Q: What chemical problem does this site on the ACT domain-containing protein from Eubacteriales pose?

A: Its phenylalanines offer an oily surface, bordered by hydroxyl groups, acids and arginines. A binder must cover the rings while giving nearby polar groups partners in place of water. Structures here are computed, and every verdict on binding is a prediction from a modelled interface, not a measurement.

Q: These are the starting sequences, each numbered sequentially, without antibody numbering.

Target: MAIKQLSIFVENKEGKLVTITDSIANAGIDIRALSVADTQDFGIFRLIVTDPEKAKEALESSGCFVSITQVVGVSIPDEPGSLAKIVNILARYNINIEYMYAFITVSGKEASVVLRVADNEAAEKILTENGVKLLEESDIVKF

Nanobody binder: EVQLVESGGGVVQPGGSLRLSCVASRIGYRLYLVAWYRQTPGNQRDWLATILFNGSTTYADSVKGRFTVSRDNAKNTVYLQMNSLRPEDTALYYCRDEENSYWGQGTLVTVSS

Predicted starting complex, target first:
């Protein structure tokens, strides 16, 4: 099952990371993963958080434009080649990865990664059939 | 699984105008950050303009003053108004959802005498 990512759209990135992280912290919400993407003078902050709906409300109250994007989360062994294996599985089945980023914290001997793909169900099925552990929302809370 | 759909391309004389439209294929899919690109044969896609959900815009220098990007959020539609068209504006025009990297199939604009 796909997990929820916050996608936060900003006109100017200056000072916005501080505002975003403060707003989430003040709402009592933990950030598990974060990525920043630039598109010509606009920015997209991508976050995995413990309570995405509450975080969205807090950020919107602060004037942010926020959507919830469904992404695939995977847990992989923290070993050489583990990420390459995931990428190769998806490539073999012609699943393009639009972007990916790592979780901030590592849980035990495993690393967690966010994958954005066009068809989450297809990717999840293929990854599961190839023995890859998928993250669920309950996993995000427990980090 | 979302595709963007461009429309409004066609043939126009130099100095003419065209208005392109961009919509998402899935009803209810909100377009927050959309950009327009164009591509001539053998070249990479060139960025032209970007618009945020609140109406804020930015433009490439090559089209500033001639092209205007706008949106109608009630229709979930993004427009590119192209004025004072020149033969070098002849290209395949694409819109792109910048969050998720969804592209359209493109709409052809030809500017010729």
């Amino acid at each position: 099952m796909a997990i929820k990512q916050l996608s936060i759209f900003v006109e100017n990135k200056e000072g916005k990371l501080v505002t975003i992280t403060d707003s989430i912290a003040n709402a009592g919400i933990d950030i598990r993963a974060l990525s920043v993407a630039d598109t010509q003078d606009f920015g997209i902050f991508r976050l995995i958080v413990t309570d995405p709906e509450k975080a969205k409300e807090a950020l919107e109250s602060s004037g942010c434009f926020v959507s919830i994007t469904q992404v695939v989360g995977v847990s992989i062994p923290d070993e050489p080649g583990s990420l390459a294996k995931i990428v190769n599985i998806l490539a073999r089945y012609n699943i393009n990865i639009e972007y990916m980023y790592a979780f901030i914290t590592v849980s035990g001997k495993e690393a967690s990664v966010v994958l954005r793909v066009a068809d989450n169900e297809a990717a999840e099925k293929i990854l599961t059939e190839n023995g890859v552990k998928l993250l669920e929302e309950s996993d995000i809370v427990k980090f | 699984e979302v595709q963007l759909v461009e429309s409004g391309g066609g043939v126009v004389q130099p100095g003419g105008s065209l208005r392109l439209s961009c919509v998402a294929s899935r009803i209810g899919y909100r377009l927050y950050l959309v950009a327009w690109y164009r591509q001539t044969p053998g070249n990479q896609r060139d960025w032209l303009a970007t618009i945020l959900f609140n109406g804020s815009t930015t433009y490439a220098d090559s089209v500033k003053g001639r092209f205007t990007v706008s949106r109608d959020n009630a229709k979930n539609t993004v427009y590119l108004q192209m004025n004072s068209l020149r033969p070098e504006d002849t290209a395949l025009y694409y819109c792109r959802d910048e969050e998720n990297s969804y592209w359209g199939q493109g709409t052809l604009v030809t500017v010729s005498s």

What happens with L33→F, T50→L and T58→S in the binder?

A: Predicted affinity decreases sharply. In the starting design, our running best, L33 lies against target F9, F42 and I44, while T50 and T58 touch target F42. Larger side chains may crowd this patch, but the mutant has no reliable pose to examine.

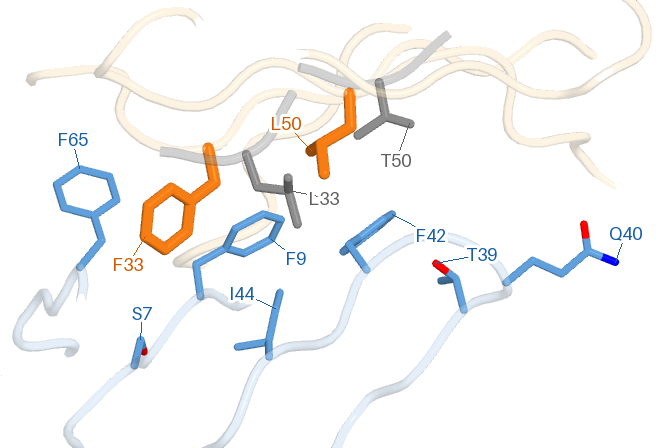
L33→F and T50→L near target F9, F42 and I44, with old side chains gray, new ones orange and target residues blue. Here and below, any dashes link polar atoms that lie close in one sampled model; the discussion ignores those that don't recur across predictions.

Q: What about Y32→D with E99→V?

A: The modelled interaction gets much weaker, and the placement is uncertain. Binder Y32 normally contacts target F9 and S67, and binder E99 hydrogen-bonds to target S7, S67 and T69. Valine's side chain cannot make those bonds, and aspartate may suit an oily neighbour poorly.

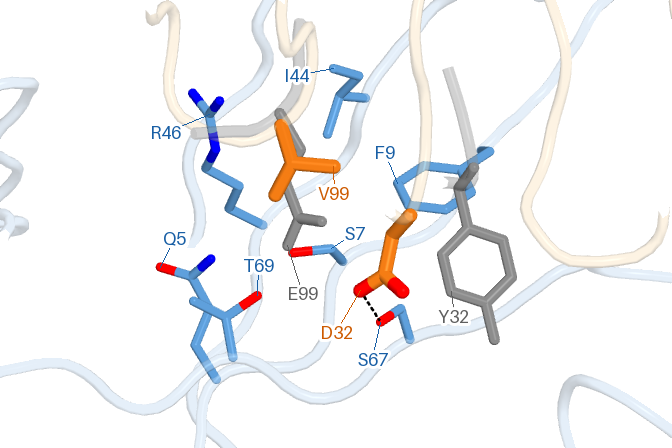
E99→V and Y32→D near target S7, F9, S67 and T69.

Q: And E98→F with E99→S?

A: This pair is predicted to destabilize the complex severely. No trustworthy pose emerges. Binder E98 ordinarily rests against target T39, and serine is probably too short to reach the glutamate's partners at 99, though either substitution could be responsible.

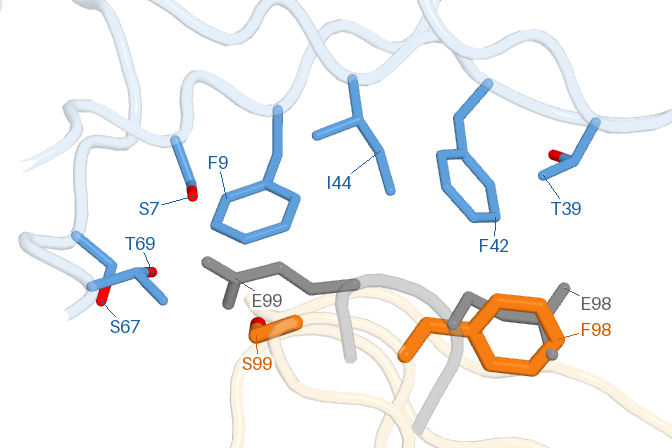
E99→S and E98→F near target S7, T39, S67 and T69.

Q: Suppose E98→F comes with Y102→F?

A: Predicted affinity again drops steeply, without a dependable structure. The mutant loses a charge beside target T39 and the hydroxyl that lets binder Y102 hydrogen-bond to target R116. Their effects cannot be separated.

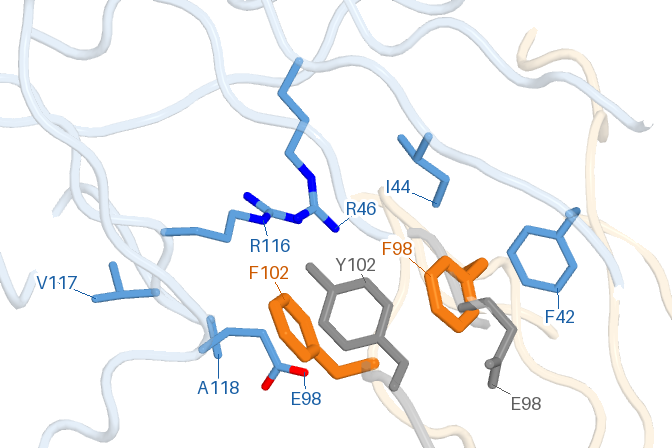
E98→F and Y102→F near target I44, R46 and R116.

Q: How do Y32→I and Y102→R fare?

A: Predicted affinity is about unchanged, so the running best stays. Binder I32 keeps target F9 but loses S67. Binder R102 trades the hydrogen bond to target R116 for a salt bridge with the target's E98. Gains and losses may cancel.

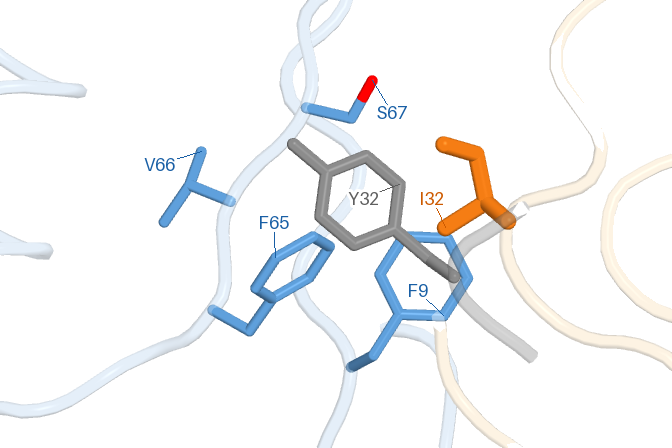
Y32→I near target F9 and S67.

Q: What of Y32→L, L33→T and T57→K?

A: They are predicted to diminish binding greatly, leaving the pose unresolved. Binder T57 only grazes target F42 to begin with. Smaller, more polar threonine at 33 may cover target F9, F42 and I44 poorly, but it is not tested alone.

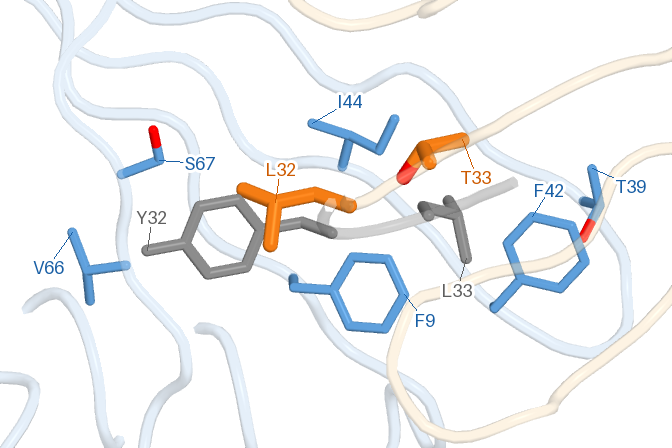
Y32→L and L33→T near target F9, F42 and I44.

Q: And L52→R, E99→A and N100→Y?

A: The modelled interaction becomes far weaker, with no credible placement. A charge replaces the leucine touching target F9, F42 and F65. The binder also gives up E99's side-chain hydrogen bonds and the asparagine bonded to target R116. Any of these could matter.

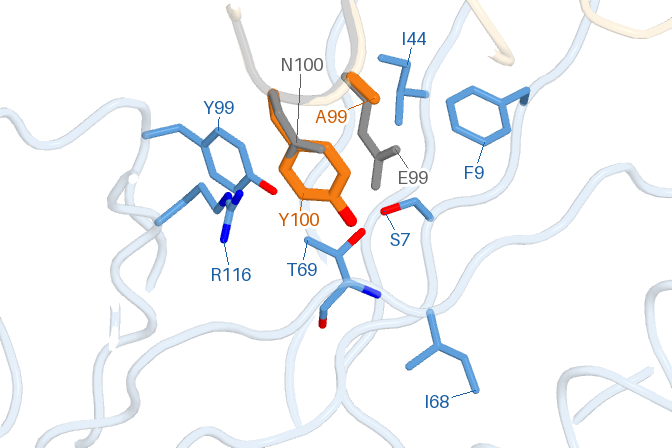
E99→A and N100→Y, laid onto the earlier pose, near target S7, T69 and R116.

Q: What do T50→S and T58→N do?

A: The modelled interaction holds roughly steady, and neither is kept. Both binder positions lose contact with target F42, but S50 hydrogen-bonds to target D41, and N58 retains a bond to D41 while adding one to target E11. Polar contacts seem to compensate.

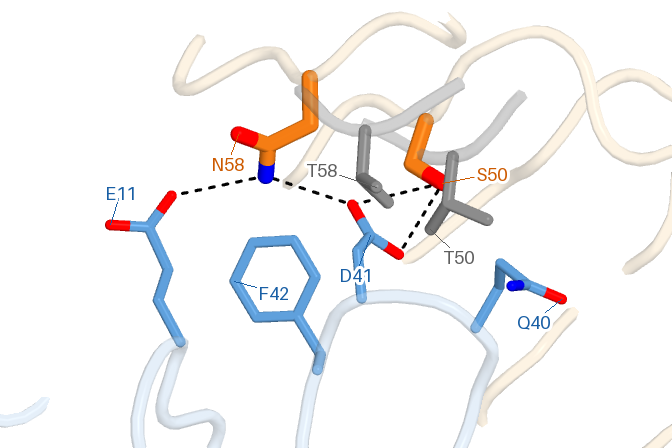
T58→N and T50→S near target E11, D41 and F42.

Q: How about L52→V with F53→Q?

A: Predicted affinity decreases greatly, and the model cannot settle on a pose. Both original side chains lean on target F65, with binder L52 also reaching target F9 and F42. Shortening one and making the other polar plausibly leaves those rings poorly covered.

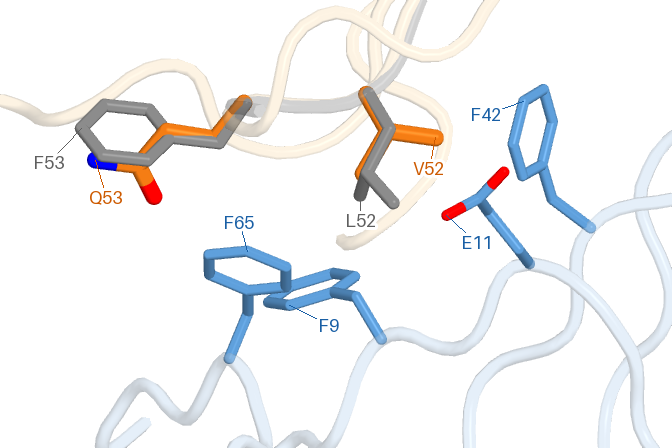
L52→V and F53→Q, laid onto the earlier pose, near target F9, F42 and F65.

Q: L33→P and E98→Y?

A: These are predicted to destabilize the complex heavily. Proline removes leucine's reach to the target's rings and may distort the binder's backbone, while tyrosine adds bulk near target T39. Without a reliable structure, both explanations are guesses.

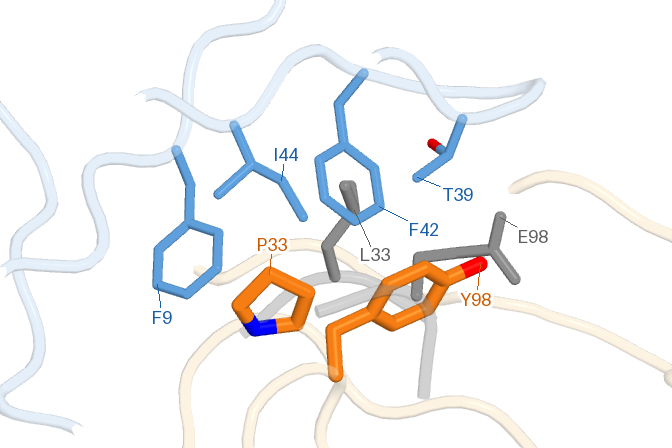
L33→P and E98→Y near target F9, T39 and F42.

Q: What follows from E98→N with N100→S?

A: A large decrease in predicted affinity, with the pose in doubt. The original binder residues touch target T39 and hydrogen-bond to target R116, respectively. Such modest contacts hardly explain the drop, although the lost negative charge may matter near the target's arginines.

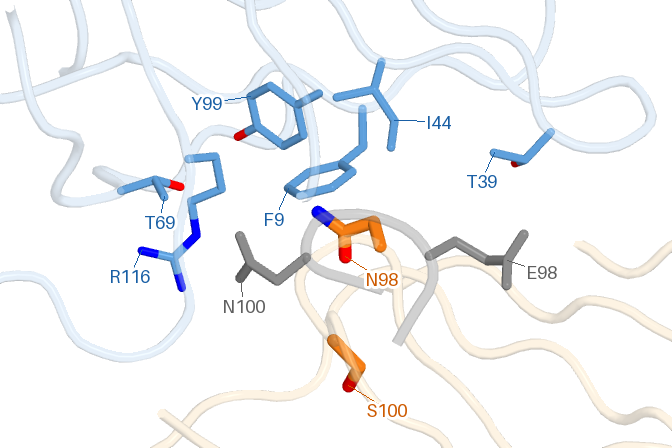
E98→N and N100→S, laid onto the earlier pose, near target T39 and R116.

Q: And N54→Y with T58→I?

A: Predicted affinity hardly moves, so the starting design remains the running best. The binder loses hydrogen bonds to target E11 and D41, but Y54 spreads over target V10, E11 and F65, and binder N100 gains a bond to target S67, perhaps offsetting the losses.

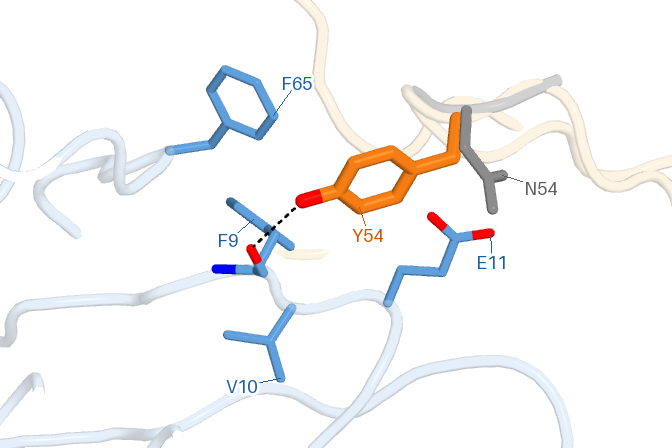
N54→Y near target V10, E11 and F65, with the old binder laid onto the new pose.

Q: What about Y29→N, Y32→N and G55→I?

A: The modelled interaction gets stronger, and this mutant becomes the running best. Binder N32 still touches target F9 and now hydrogen-bonds to target S67. I55 reaches target F65, where glycine had no steady contact; position 29 has none before or after. The pose also shifts, bringing binder R26 into a salt bridge with target D119, so credit cannot be assigned singly.

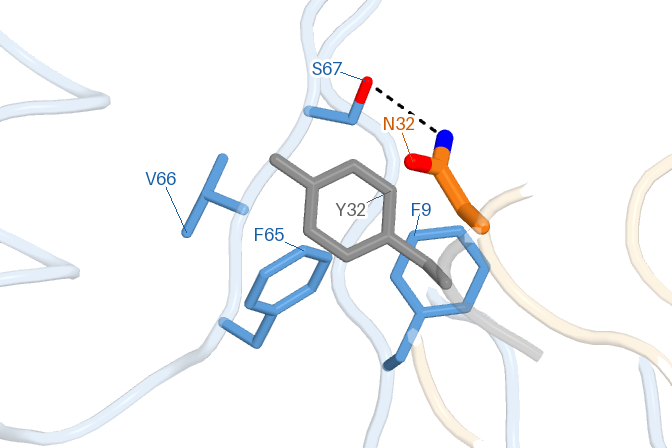
Y32→N near target F9 and S67.

Q: On that background, F53→M and S56→R?

A: Predicted affinity stays about level, and the pair is not carried forward. Binder M53 adds target F9 to its F65 contact. R56 replaces a hydrogen bond to target E11 with a salt bridge and touches target F42. The added contacts bring no clear predicted gain.

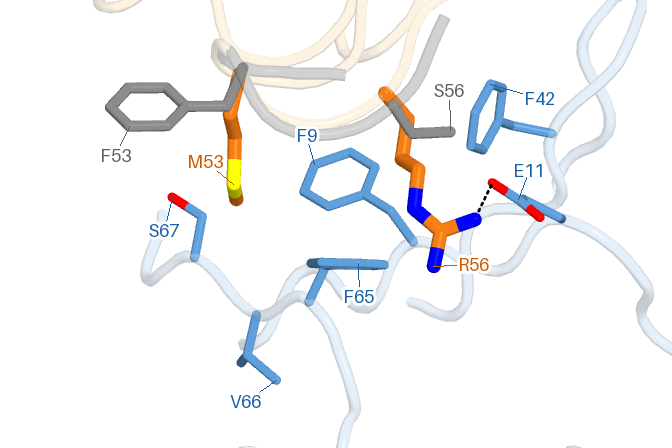
F53→M and S56→R near target F9, E11, F42 and F65.

Q: And F53→M with N100→T?

A: This combination is predicted to boost binding and becomes the running best. Flexible M53 extends from target F65 to F9 and V66. T100 gives up the hydrogen bond to target R116, nestling against it and target E98 instead. Binder N29 now hydrogen-bonds to target Q70's backbone. These gains apparently outweigh losing the R26 salt bridge and binder E99's bonds to target S7 and T69.

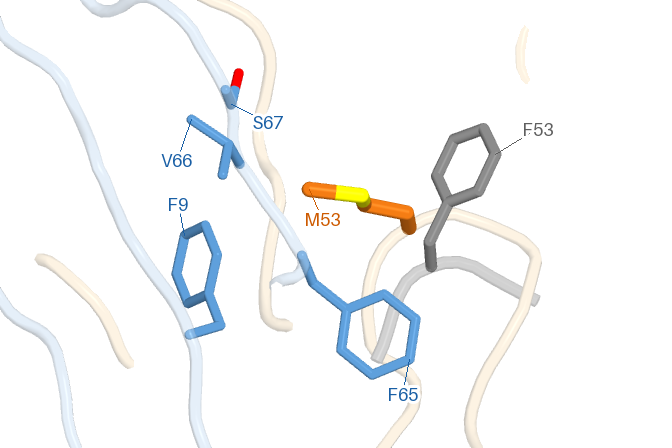
F53→M near target F9, F65 and V66.

Q: What happens with N32→V, M53→V and T100→R?

A: Predicted affinity decreases, so the running best stands. Binder V32 cannot hydrogen-bond to target S67, V53 only brushes target F65, and N29 loses its contacts. R100 forms a salt bridge with target E98 but sits near target R116, where repulsion may offset the attraction.

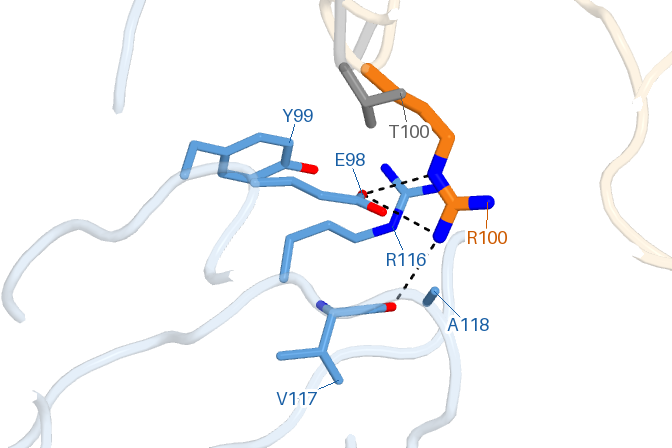
T100→R near target E98, R116 and V117.

Q: How about T50→S with S56→R?

A: Together they are predicted to stabilize the complex, giving a new running best. Binder S50 keeps the hydrogen bond to target D41 and lets go of F42, which binder T58 now touches. Where S56 only skims target E11 and F42, R56 lies against both and forms a salt bridge with E11. Each substitution appeared earlier in a neutral pair, so context probably matters.

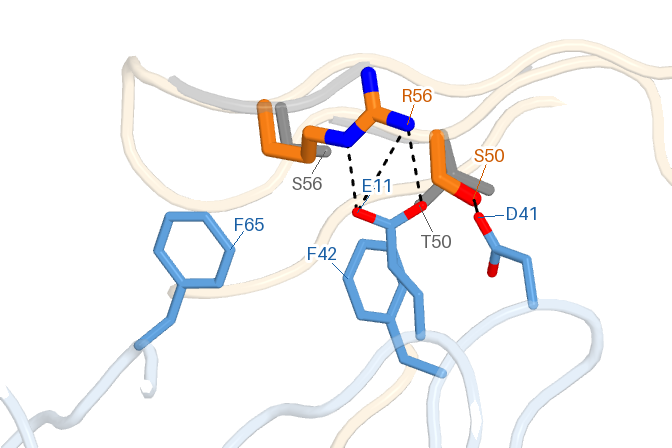
S56→R and T50→S near target E11, D41 and F42.

Q: And S50→W, T100→S and Y102→M?

A: The modelled interaction gets much weaker. Binder W50 presses against target E11, D41 and F42 but loses the D41 hydrogen bond. S100 no longer touches target R116, and M102 forfeits tyrosine's hydrogen bonds to target N96 and E98. Added bulk seems a poor exchange for those contacts.

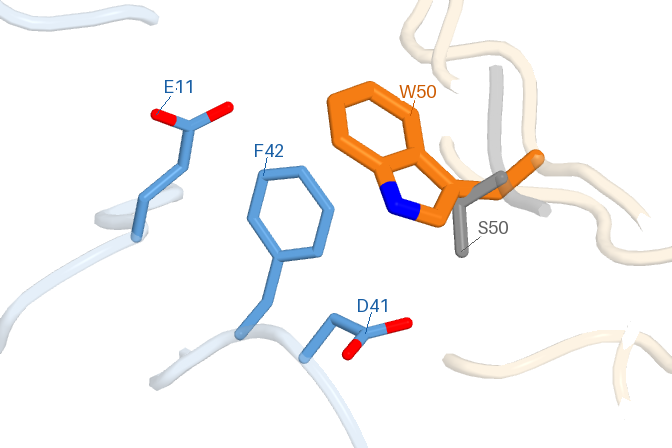
S50→W near target E11, D41 and F42.

Q: Which design is best overall?

A: The one carrying Y29→N, Y32→N, T50→S, F53→M, G55→I, S56→R and N100→T. Its predicted affinity is far above the starting design's, and its interface is modelled with confidence.

Final binder: EVQLVESGGGVVQPGGSLRLSCVASRIGNRLNLVAWYRQTPGNQRDWLASILMNIRTTYADSVKGRFTVSRDNAKNTVYLQMNSLRPEDTALYYCRDEETSYWGQGTLVTVSS

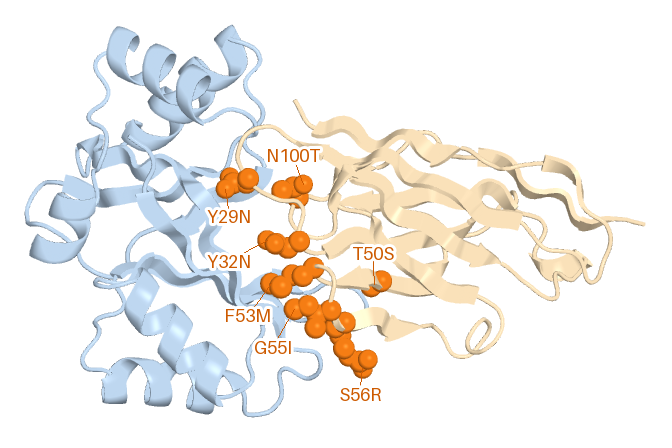
The whole final complex, with the target pale blue, the binder pale orange and side chains that differ from the start as orange spheres.

Q: So what does this target want from a binder?

A: The predictions favor hydrophobic cover for target F9, F42 and F65, supplied by binder L33, L52, M53 and I55. Around it they favor matched polar partners: binder N32 for target S67, N29 for the Q70 backbone, S50 and T58 for D41, R56 for E11, and Y102 for target N96 and E98. Compact T100 fits beside target R116, which forms a salt bridge with binder E99.

They argue against replacing binder L33, L52, E98 or E99, putting bulk at 50, or placing arginine at 100. Every mutant doing so has lower predicted affinity, but each carries other substitutions too, so these warnings remain inferences.